# Nanobody variants against an anti-sigma factor antagonist

The target was an anti-sigma factor antagonist from the Terrabacteria group: MTEATATMDVRNVSQTASVIDIKGDLTADSEDVLMAAYGKAAGERTRAIVLNFSGLQYMNSGGIGLLVTMLVRATRQGQRLLAFGLSEHYRQIFELTSLDEAVEIHEGEHDALAAGGAA

The starting nanobody, numbered sequentially along its chain, was: EVQLVESGGGVVQPGGSLRLSCAASGFTDGILTMYWYRQAAGIERELIASIGIDGLIWYVDSVKGRFTISRDNSENTMYLQMNSLRAEDTGLYYCASLVMRDGGENPPTYYYWGQGTLVTVSS

Backbone model:
């Protein structure tokens, strides 16, 4: 069994909202995959990008650093970041670091999309 | 392991300024949030400011507008600029960090502490 970096599938669910489905391990080695997914998700009219962590198996400080890089870019482009599917462990880390104040955490995809104003 | 070394403490008159530094070394790639605490004699250690990896900053009300926390990511150094100092600011100032360590299925977090630097505000 080969340990793979994260895979990230982008779904453009409306003209203003996209979902990134994250699977596997999110580490510093995931930079190219994450930034490519951001590029596919972040169109000119995009206002909300939802991160689906339901398939995440592992994330370390390098992975958190990449999420912060994406957050900075999204914020500069007027895009909100939202999230669902975080395990309790990673939700607690978001709370300890106050990332939950910048990345809006929701119970599921429907809630996250509604909060992002995708209608 | 992360080591934190504070510097910049000293004696200053009321209304004066000091700049504290906290240099981090060791496994600094795992640092998520850095903190300043202070402890006056006979009082519990108090969190006064924090700065996260995303640049989110928090201050306790008693220092807002007078103290500024900042972080130089290239040198893994955090600063606390303290202006308009008052006698009540006298105390031992500690740097702390929240660090995420690699390992296992759920990478754990730990706090690391410096030894403190003394700030005395007196006429």
């Amino acid at each position: 069994m080969t340990e793979a970096t994260a895979t990230m599938d982008v779904r453009n669910v409306s003209q203003t909202a996209s979902v990134i489905d994250i699977k596997g391990d999110l580490t510093a080695d995931s930079e190219d995959v994450l930034m490519a997914a951001y590029g596919k998700a972040a169109g000119e009219r995009t206002r909300a990008i939802v991160l689906n962590f339901s398939g995440l198996q592992y994330m370390n400080s390098g992975g958190i650093g990449l999420l912060v890089t994406m957050l900075v870019r999204a914020t500069r482009q007027g895009q909100r970041l939202l999230a669902f599917g975080l395990s309790e462990h990673y939700r607690q880390i978001f709370e300890l670091t106050s990332l939950d104040e910048a990345v809006e955490i929701h119970e599921g995809e429907h809630d996250a999309l509604a909060a992002g104003g995708a209608a | 392991e992360v080591q934190l070394v504070e510097s910049g403490g000293g004696v200053v008159q009321p209304g004066g300024s000091l700049r504290l530094s906290c240099a981090a070394s060791g496994f600094t790639d795992g640092i998520l949030t850095m903190y300043w605490y202070r402890q006056a004699a006979g009082i519990e250690r108090e969190l006064i400011a924090s700065i996260g990896i995303d640049g989110l900053i928090w201050y306790v009300d008693s220092v807002k507008g007078r103290f500024t926390i900042s972080r130089d990511n290239s040198e893994n150094t955090m600063y606390l600029q303290m202006n308009s100092l008052r006698a009540e600011d006298t105390g031992l100032y500690y740097c702390a960090s929240l660090v995420m360590r690699d390992g296992g299925e759920n990478p754990p977090t730990y706090y690391y502490w410096g030894q403190g630097t003394l700030v005395t505000v007196s006429s």

Every structure and change in binding described here was computed, and none was measured.

## Round 1: p.Leu32Phe and p.Asp102Ser

Following p.Leu32Phe in CDR1 and p.Asp102Ser in CDR3, the nanobody was predicted to bind less tightly. Leu32 had rested against target Ser61, Ile64 and Thr97, while Asp102 had grazed target Tyr58 and Asn60. The variant could not be placed reliably, so its contacts offered no explanation, and the starting nanobody remained the parent sequence.

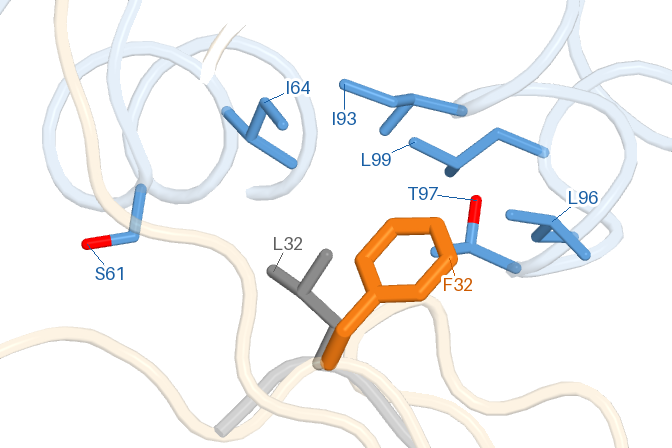
The p.Leu32Phe site, overlaid on the parent's pose, with the old side chain gray, the new one orange, and target residues including Ser61, Ile64 and Thr97 blue. The close-ups each come from a single predicted structure, whose polar contacts are dashed; a bond that most other predictions lack is treated as absent in the text.

## Round 2: p.Glu105Arg

Introduced into CDR3, p.Glu105Arg was a neutral change for predicted binding and was not kept. Glu105 had brushed target Gln57, Tyr58 and Tyr90; arginine made a backbone hydrogen bond to Tyr90. Such a bond needs no particular side chain, which may be why reversing the charge mattered so little.

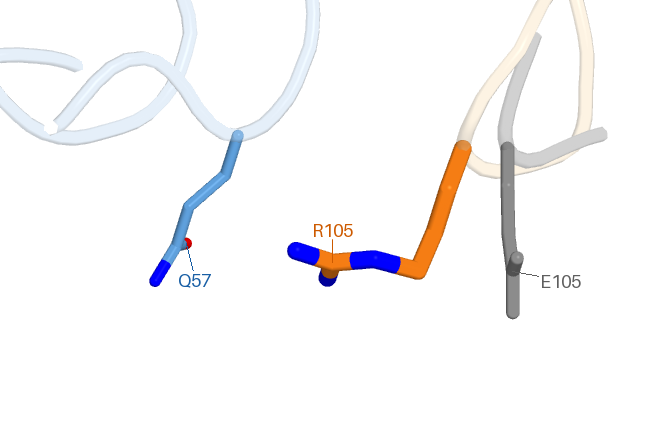
The p.Glu105Arg mutation beside target Gln57.

## Round 3: p.Gly52Val

In the p.Gly52Val variant, modelled recognition of the target was better. This CDR2 glycine had made no lasting contact, whereas valine lightly touched target Val68 and Thr97, and binder Leu56 gained packing against target Leu71. A small branched side chain plausibly extended the nonpolar surface facing the target. The variant became the parent sequence.

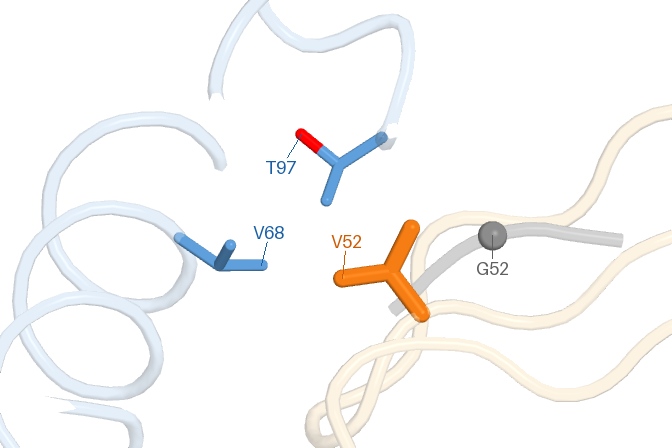
The p.Gly52Val mutation with target Val68 and Thr97.

## Round 4: p.Tyr35Leu and p.Val52Ala

Together, p.Tyr35Leu and p.Val52Ala amounted to a downgrade in predicted binding and were dropped. Tyr35 in CDR1 had hydrogen-bonded to the backbone of target Leu96, but leucine found no stable partner. The shorter Ala52 still grazed target Thr97 but missed Val68, and binder Leu56 came off target Leu71. Either mutation could have been responsible.

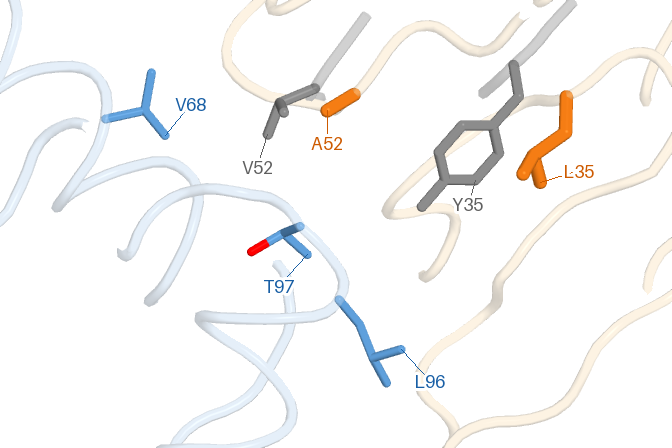
The p.Val52Ala and p.Tyr35Leu mutations with target Val68, Leu96 and Thr97.

## Round 5: p.Leu98Val and p.Asn106Thr

The variant carrying p.Leu98Val and p.Asn106Thr lost predicted affinity and was set aside. Both CDR3 positions kept their target partners, Leu96 and His89 respectively. Nearby, binder Gly103 gained a backbone hydrogen bond to target Tyr58, while binder Glu105 lost an apparently marginal one to target Tyr90. The two beta-branched residues may have shifted the loop, but their effects could not be separated.

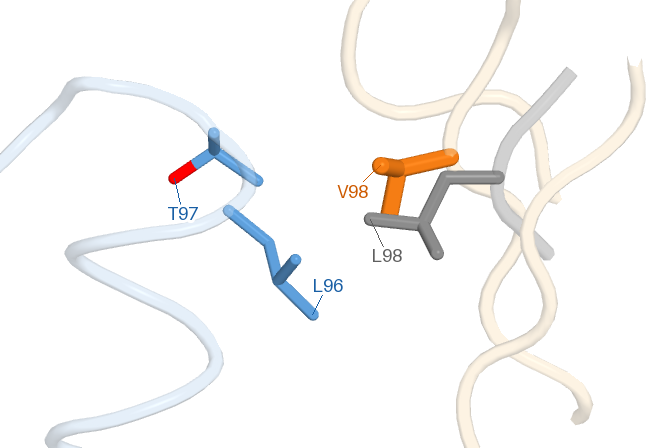
The p.Leu98Val mutation with target Leu96 and Thr97.

## Round 6: p.Asp54Gly

Following p.Asp54Gly in CDR2, the nanobody was expected to bind more tightly, and the mutation joined the parent sequence. Aspartate had lain against target Gly65 and Val68; glycine only skimmed those residues and Thr69. Binder Ile53 now settled onto target Gly65, although binder Leu56 left target Leu71. Removing a carboxylate from a largely nonpolar helix face probably spared a desolvation cost and let the neighbouring isoleucine approach.

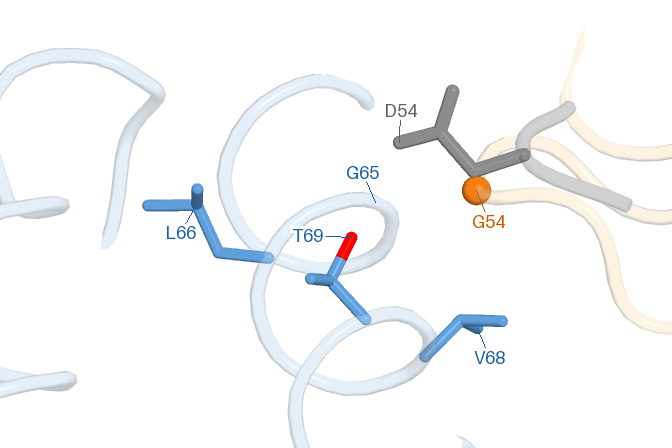
The p.Asp54Gly mutation with target Gly65, Leu66, Val68 and Thr69.

## Round 7: p.Pro107Thr

Introduced into CDR3, p.Pro107Thr was a setback for computed binding and was not retained. Proline had packed against target Tyr58 and Tyr90, with a backbone hydrogen bond to His89. Threonine kept that bond and added another to His89, but lost the Tyr90 packing, and binder Asn106 slipped off His89. New contacts from binder Met100 to target Ser61 and binder Asp102 to target Asn60 evidently did not compensate.

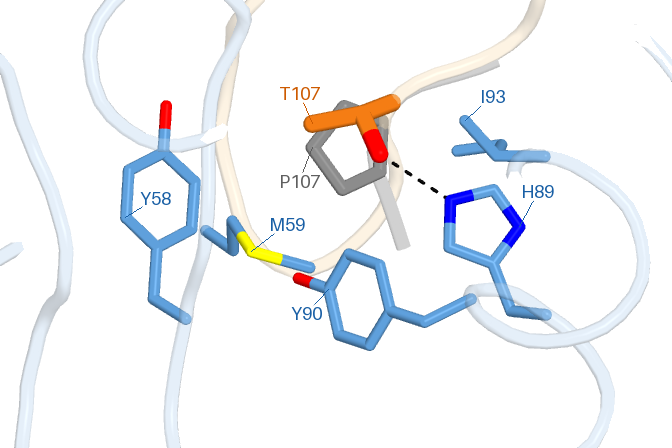
The p.Pro107Thr mutation with target Tyr58, His89 and Tyr90.

## Round 8: p.Ile53Val

In the p.Ile53Val variant, predicted recognition was intact. The CDR2 isoleucine had contacted target Ser61 and Gly65, while valine met Ile64 and Gly65. Either branched aliphatic residue seemed able to cover the flat spot that glycine leaves on a helix. The parent sequence kept Ile53.

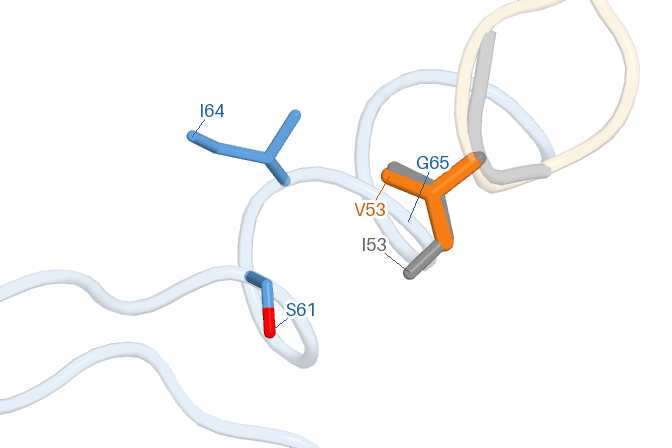
The p.Ile53Val mutation with target Ser61, Ile64 and Gly65.

## Round 9: p.Thr33Leu

The CDR1 mutation p.Thr33Leu counted as a downgrade to modelled binding and was discarded. Threonine had only just reached target Thr97, whereas leucine packed against it. The fuller contact did not explain the loss.

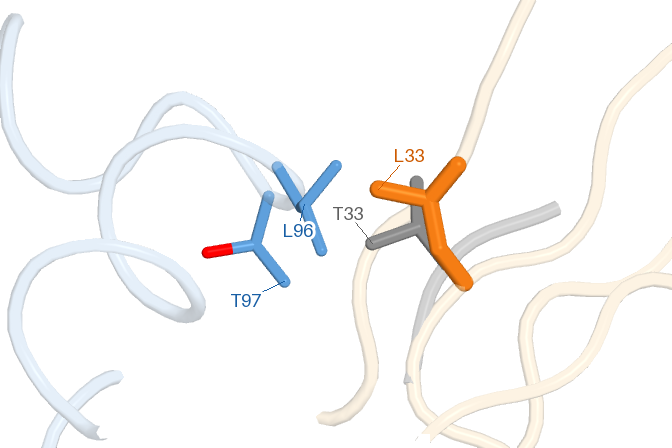
The p.Thr33Leu mutation with target Leu96 and Thr97.

## Round 10: p.Ile53Phe and p.Met100Phe

The variant with p.Ile53Phe and p.Met100Phe lost a great deal of predicted affinity and went no further. Ile53 had sat against target Ser61 and Gly65, and Met100 in CDR3 against target Asn60 and Ile93. No trustworthy complex emerged for the variant. A rigid ring may have been too bulky at either site, but neither mutation was tried alone.

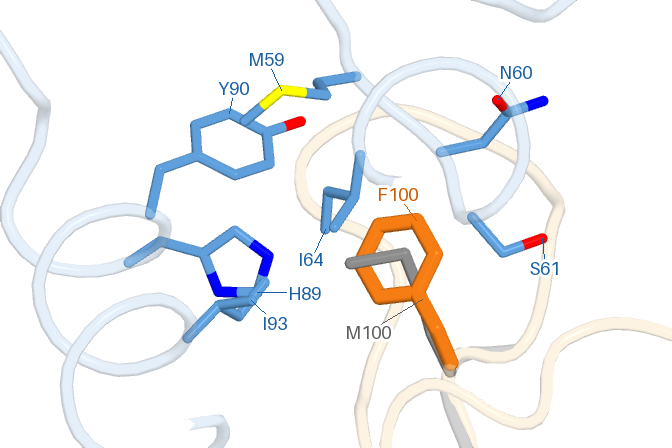
The p.Met100Phe mutation among target residues including Asn60, Ser61, Ile64 and Ile93.

## Round 11: p.Asp102Ser

Following p.Asp102Ser alone, the nanobody was predicted to bind about as tightly as the parent sequence, which stayed unchanged. Serine retained aspartate's glancing contact with target Tyr58 but not the one with Asn60. This tolerance pointed to p.Leu32Phe as the likelier problem in round 1, although the parent sequence had changed since then.

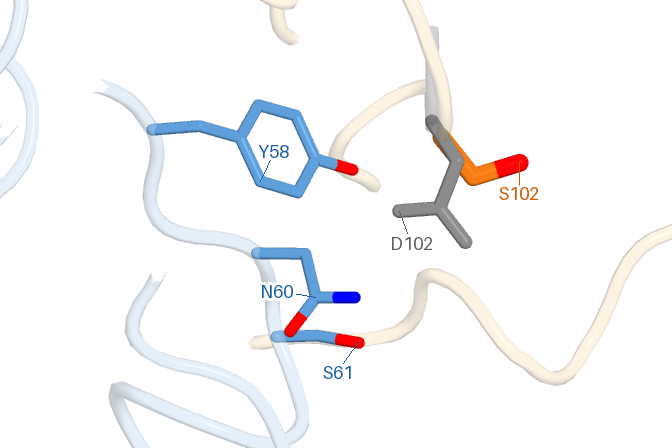
The p.Asp102Ser mutation with target Tyr58, Asn60 and Ser61.

## Round 12: p.Tyr35Val and p.Pro107Leu

Introduced together, p.Tyr35Val and p.Pro107Leu were a large setback for predicted binding and were dropped. Val35 could not replace the hydrogen bond to target Leu96. Leu107 kept target Tyr58 and the backbone bond to His89, but traded Tyr90 for Asn60. Binder Leu32 and Asn106 lost their packing against target Ile64 and His89 respectively, while binder Thr33 gained target Thr97. The disturbance spanned two loops and could not be assigned to one mutation.

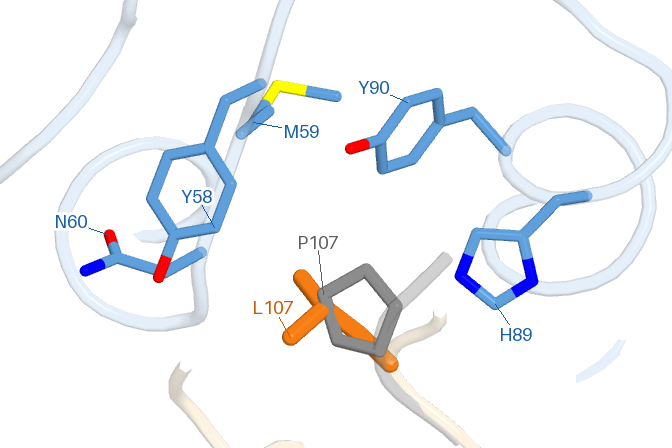
The p.Pro107Leu mutation with target Tyr58, Asn60, His89 and Tyr90.

## Round 13: p.Pro107Tyr

In the p.Pro107Tyr variant, computed recognition was far poorer, so proline stayed. Tyrosine preserved the packing against target Tyr58 and the backbone bond to His89, and binder Asp102 gained target Asn60. As with threonine, however, the Tyr90 packing disappeared and binder Asn106 left His89. Proline's compact ring and restricted backbone probably held the loop in a shape that served both contacts.

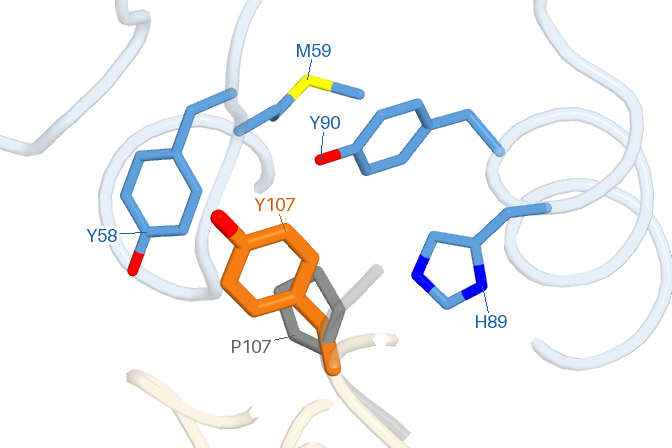
The p.Pro107Tyr mutation with target Tyr58, Met59, His89 and Tyr90.

## Round 14: p.Pro107His

The p.Pro107His mutation was a severe downgrade to predicted binding and was not kept. In place of proline's packing and backbone bond, histidine made only faint contact with target Met59, His89 and Tyr90. Binder Asp29 lost its backbone hydrogen bond to target Ser61, while binder Leu56 regained target Leu71, suggesting that the whole nanobody had shifted.

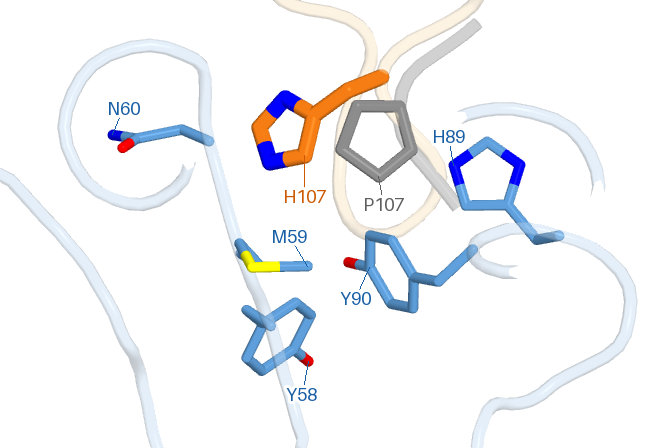
The p.Pro107His mutation with target Tyr58, Met59, His89 and Tyr90.

## Round 15: p.Ile53Tyr and p.Pro107Leu

The variant combining p.Ile53Tyr and p.Pro107Leu suffered a large loss of predicted affinity and was abandoned. It replaced both the isoleucine over target Ser61 and Gly65 and the proline against target Tyr58 and Tyr90. Its placement was too uncertain to read new contacts, though the result echoed earlier variants with larger residues at these positions.

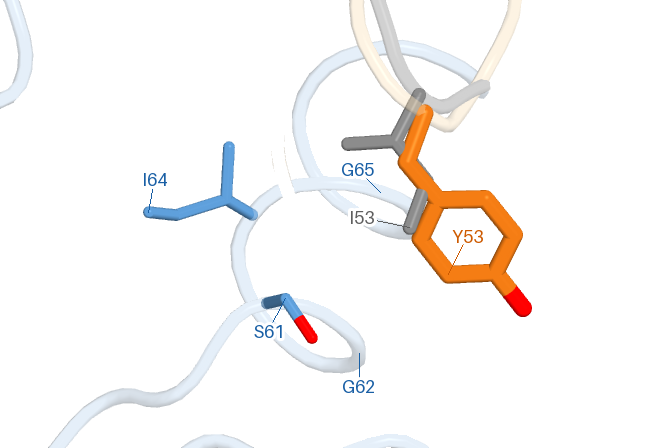
The p.Ile53Tyr mutation with target Ser61, Gly62, Ile64 and Gly65.

## Round 16: p.Glu105Met

Following p.Glu105Met, binding was expected to be about as tight as before, and the parent sequence stood. Where glutamate had brushed target Gln57, Tyr58 and Tyr90, methionine made the backbone hydrogen bond to Tyr90 seen with arginine. Acidic, basic and nonpolar side chains thus all appeared acceptable here.

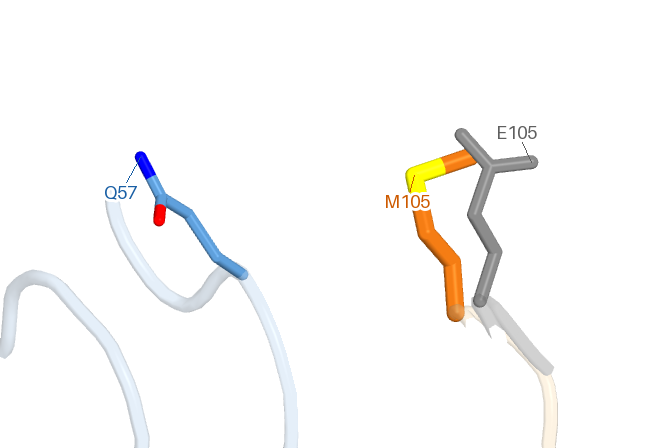
The p.Glu105Met mutation beside target Gln57.

## Round 17: p.Tyr35Met and p.Glu105Arg

Introduced together, p.Tyr35Met and p.Glu105Arg were an improvement for predicted binding, and both entered the parent sequence. Met35 gave up tyrosine's hydrogen bond to target Leu96 and made no persistent contact, while Arg105 again bonded through its backbone to target Tyr90. These contacts did not explain the gain. Arginine alone had been neutral in an earlier parent, but methionine at 35 was never tried alone, so the credit stayed with the pair. The Tyr35 bond was evidently dispensable here, making its loss a doubtful explanation for rounds 4 and 12.

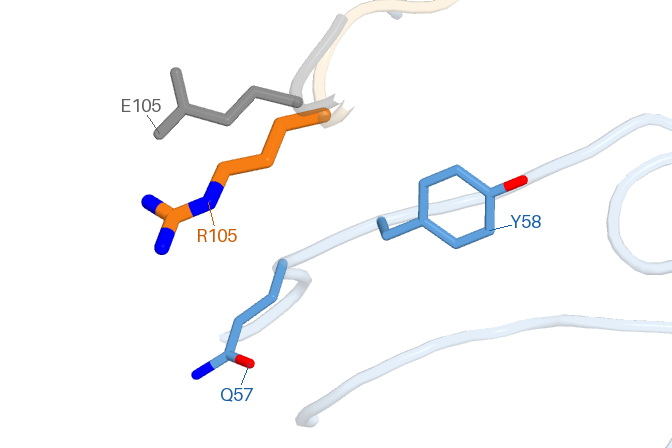
The p.Glu105Arg mutation with target Gln57 and Tyr58.

## Round 18: p.Gly30Ala

In the p.Gly30Ala variant, modelled recognition was essentially unchanged, and glycine was retained. Either residue at this CDR1 position merely grazed target Ser61. Binder Asp29 lost its backbone bond to Ser61, while binder Met100 gained packing against target Ser61 and Ile64, and binder Asp102 against target Asn60. These changes may have cancelled out.

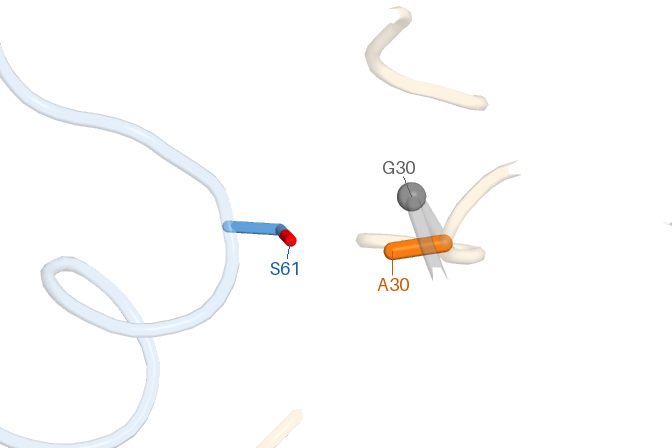
The p.Gly30Ala mutation beside target Ser61.

## The final design and what the target wants

The best design overall came from round 17 and carried p.Tyr35Met, p.Gly52Val, p.Asp54Gly and p.Glu105Arg: EVQLVESGGGVVQPGGSLRLSCAASGFTDGILTMMWYRQAAGIERELIASIVIGGLIWYVDSVKGRFTISRDNSENTMYLQMNSLRAEDTGLYYCASLVMRDGGRNPPTYYYWGQGTLVTVSS

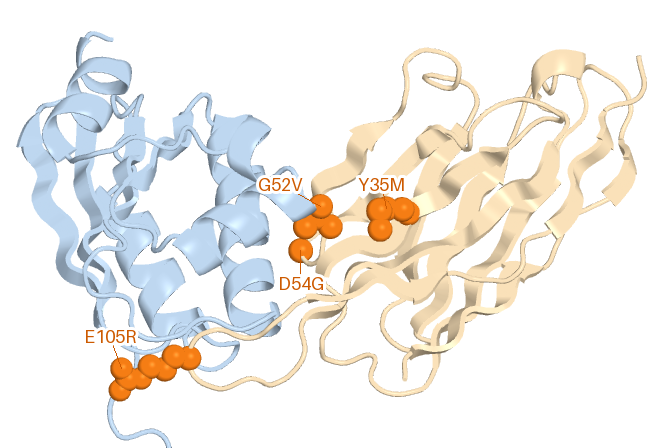
The final complex, with the target pale blue, the nanobody pale orange, and the side chains that differ from the start as orange spheres.

Its predicted binding was far better than the starting nanobody's, although the interface was modelled with only moderate confidence. Binder Leu32 and Ile53 together covered target Ser61, Ile64, Gly65 and Thr97. In CDR3, Leu98 met target Leu96, Met100 and Thr109 shared target Ile93, Asn106 lay against target His89, and Pro107 against target Tyr58 and Tyr90. Backbone hydrogen bonds ran from binder Asp29, Arg105 and Pro107 to target Ser61, Tyr90 and His89 respectively.

The predictions most clearly favored proline at binder position 107, where every replacement lost the packing against target Tyr90 or left no reliable model. Facing the target helix around Gly65 and Val68, they favored a compact, uncharged CDR2, with valine at 52, isoleucine or valine at 53, and glycine rather than aspartate at 54. Positions 30, 102 and 105 tolerated the single mutations tried, and methionine at 35 was favored in combination with Arg105.

The predictions argued against leucine at 33 and, on the weaker evidence of paired mutations, against aromatic rings at 32, 53 and 100 or combining Val98 with Thr106. Added bulk or an extra hydrogen bond did not by itself mean better predicted binding; the target seemed to prefer modest aliphatic side chains on loops that kept their shape.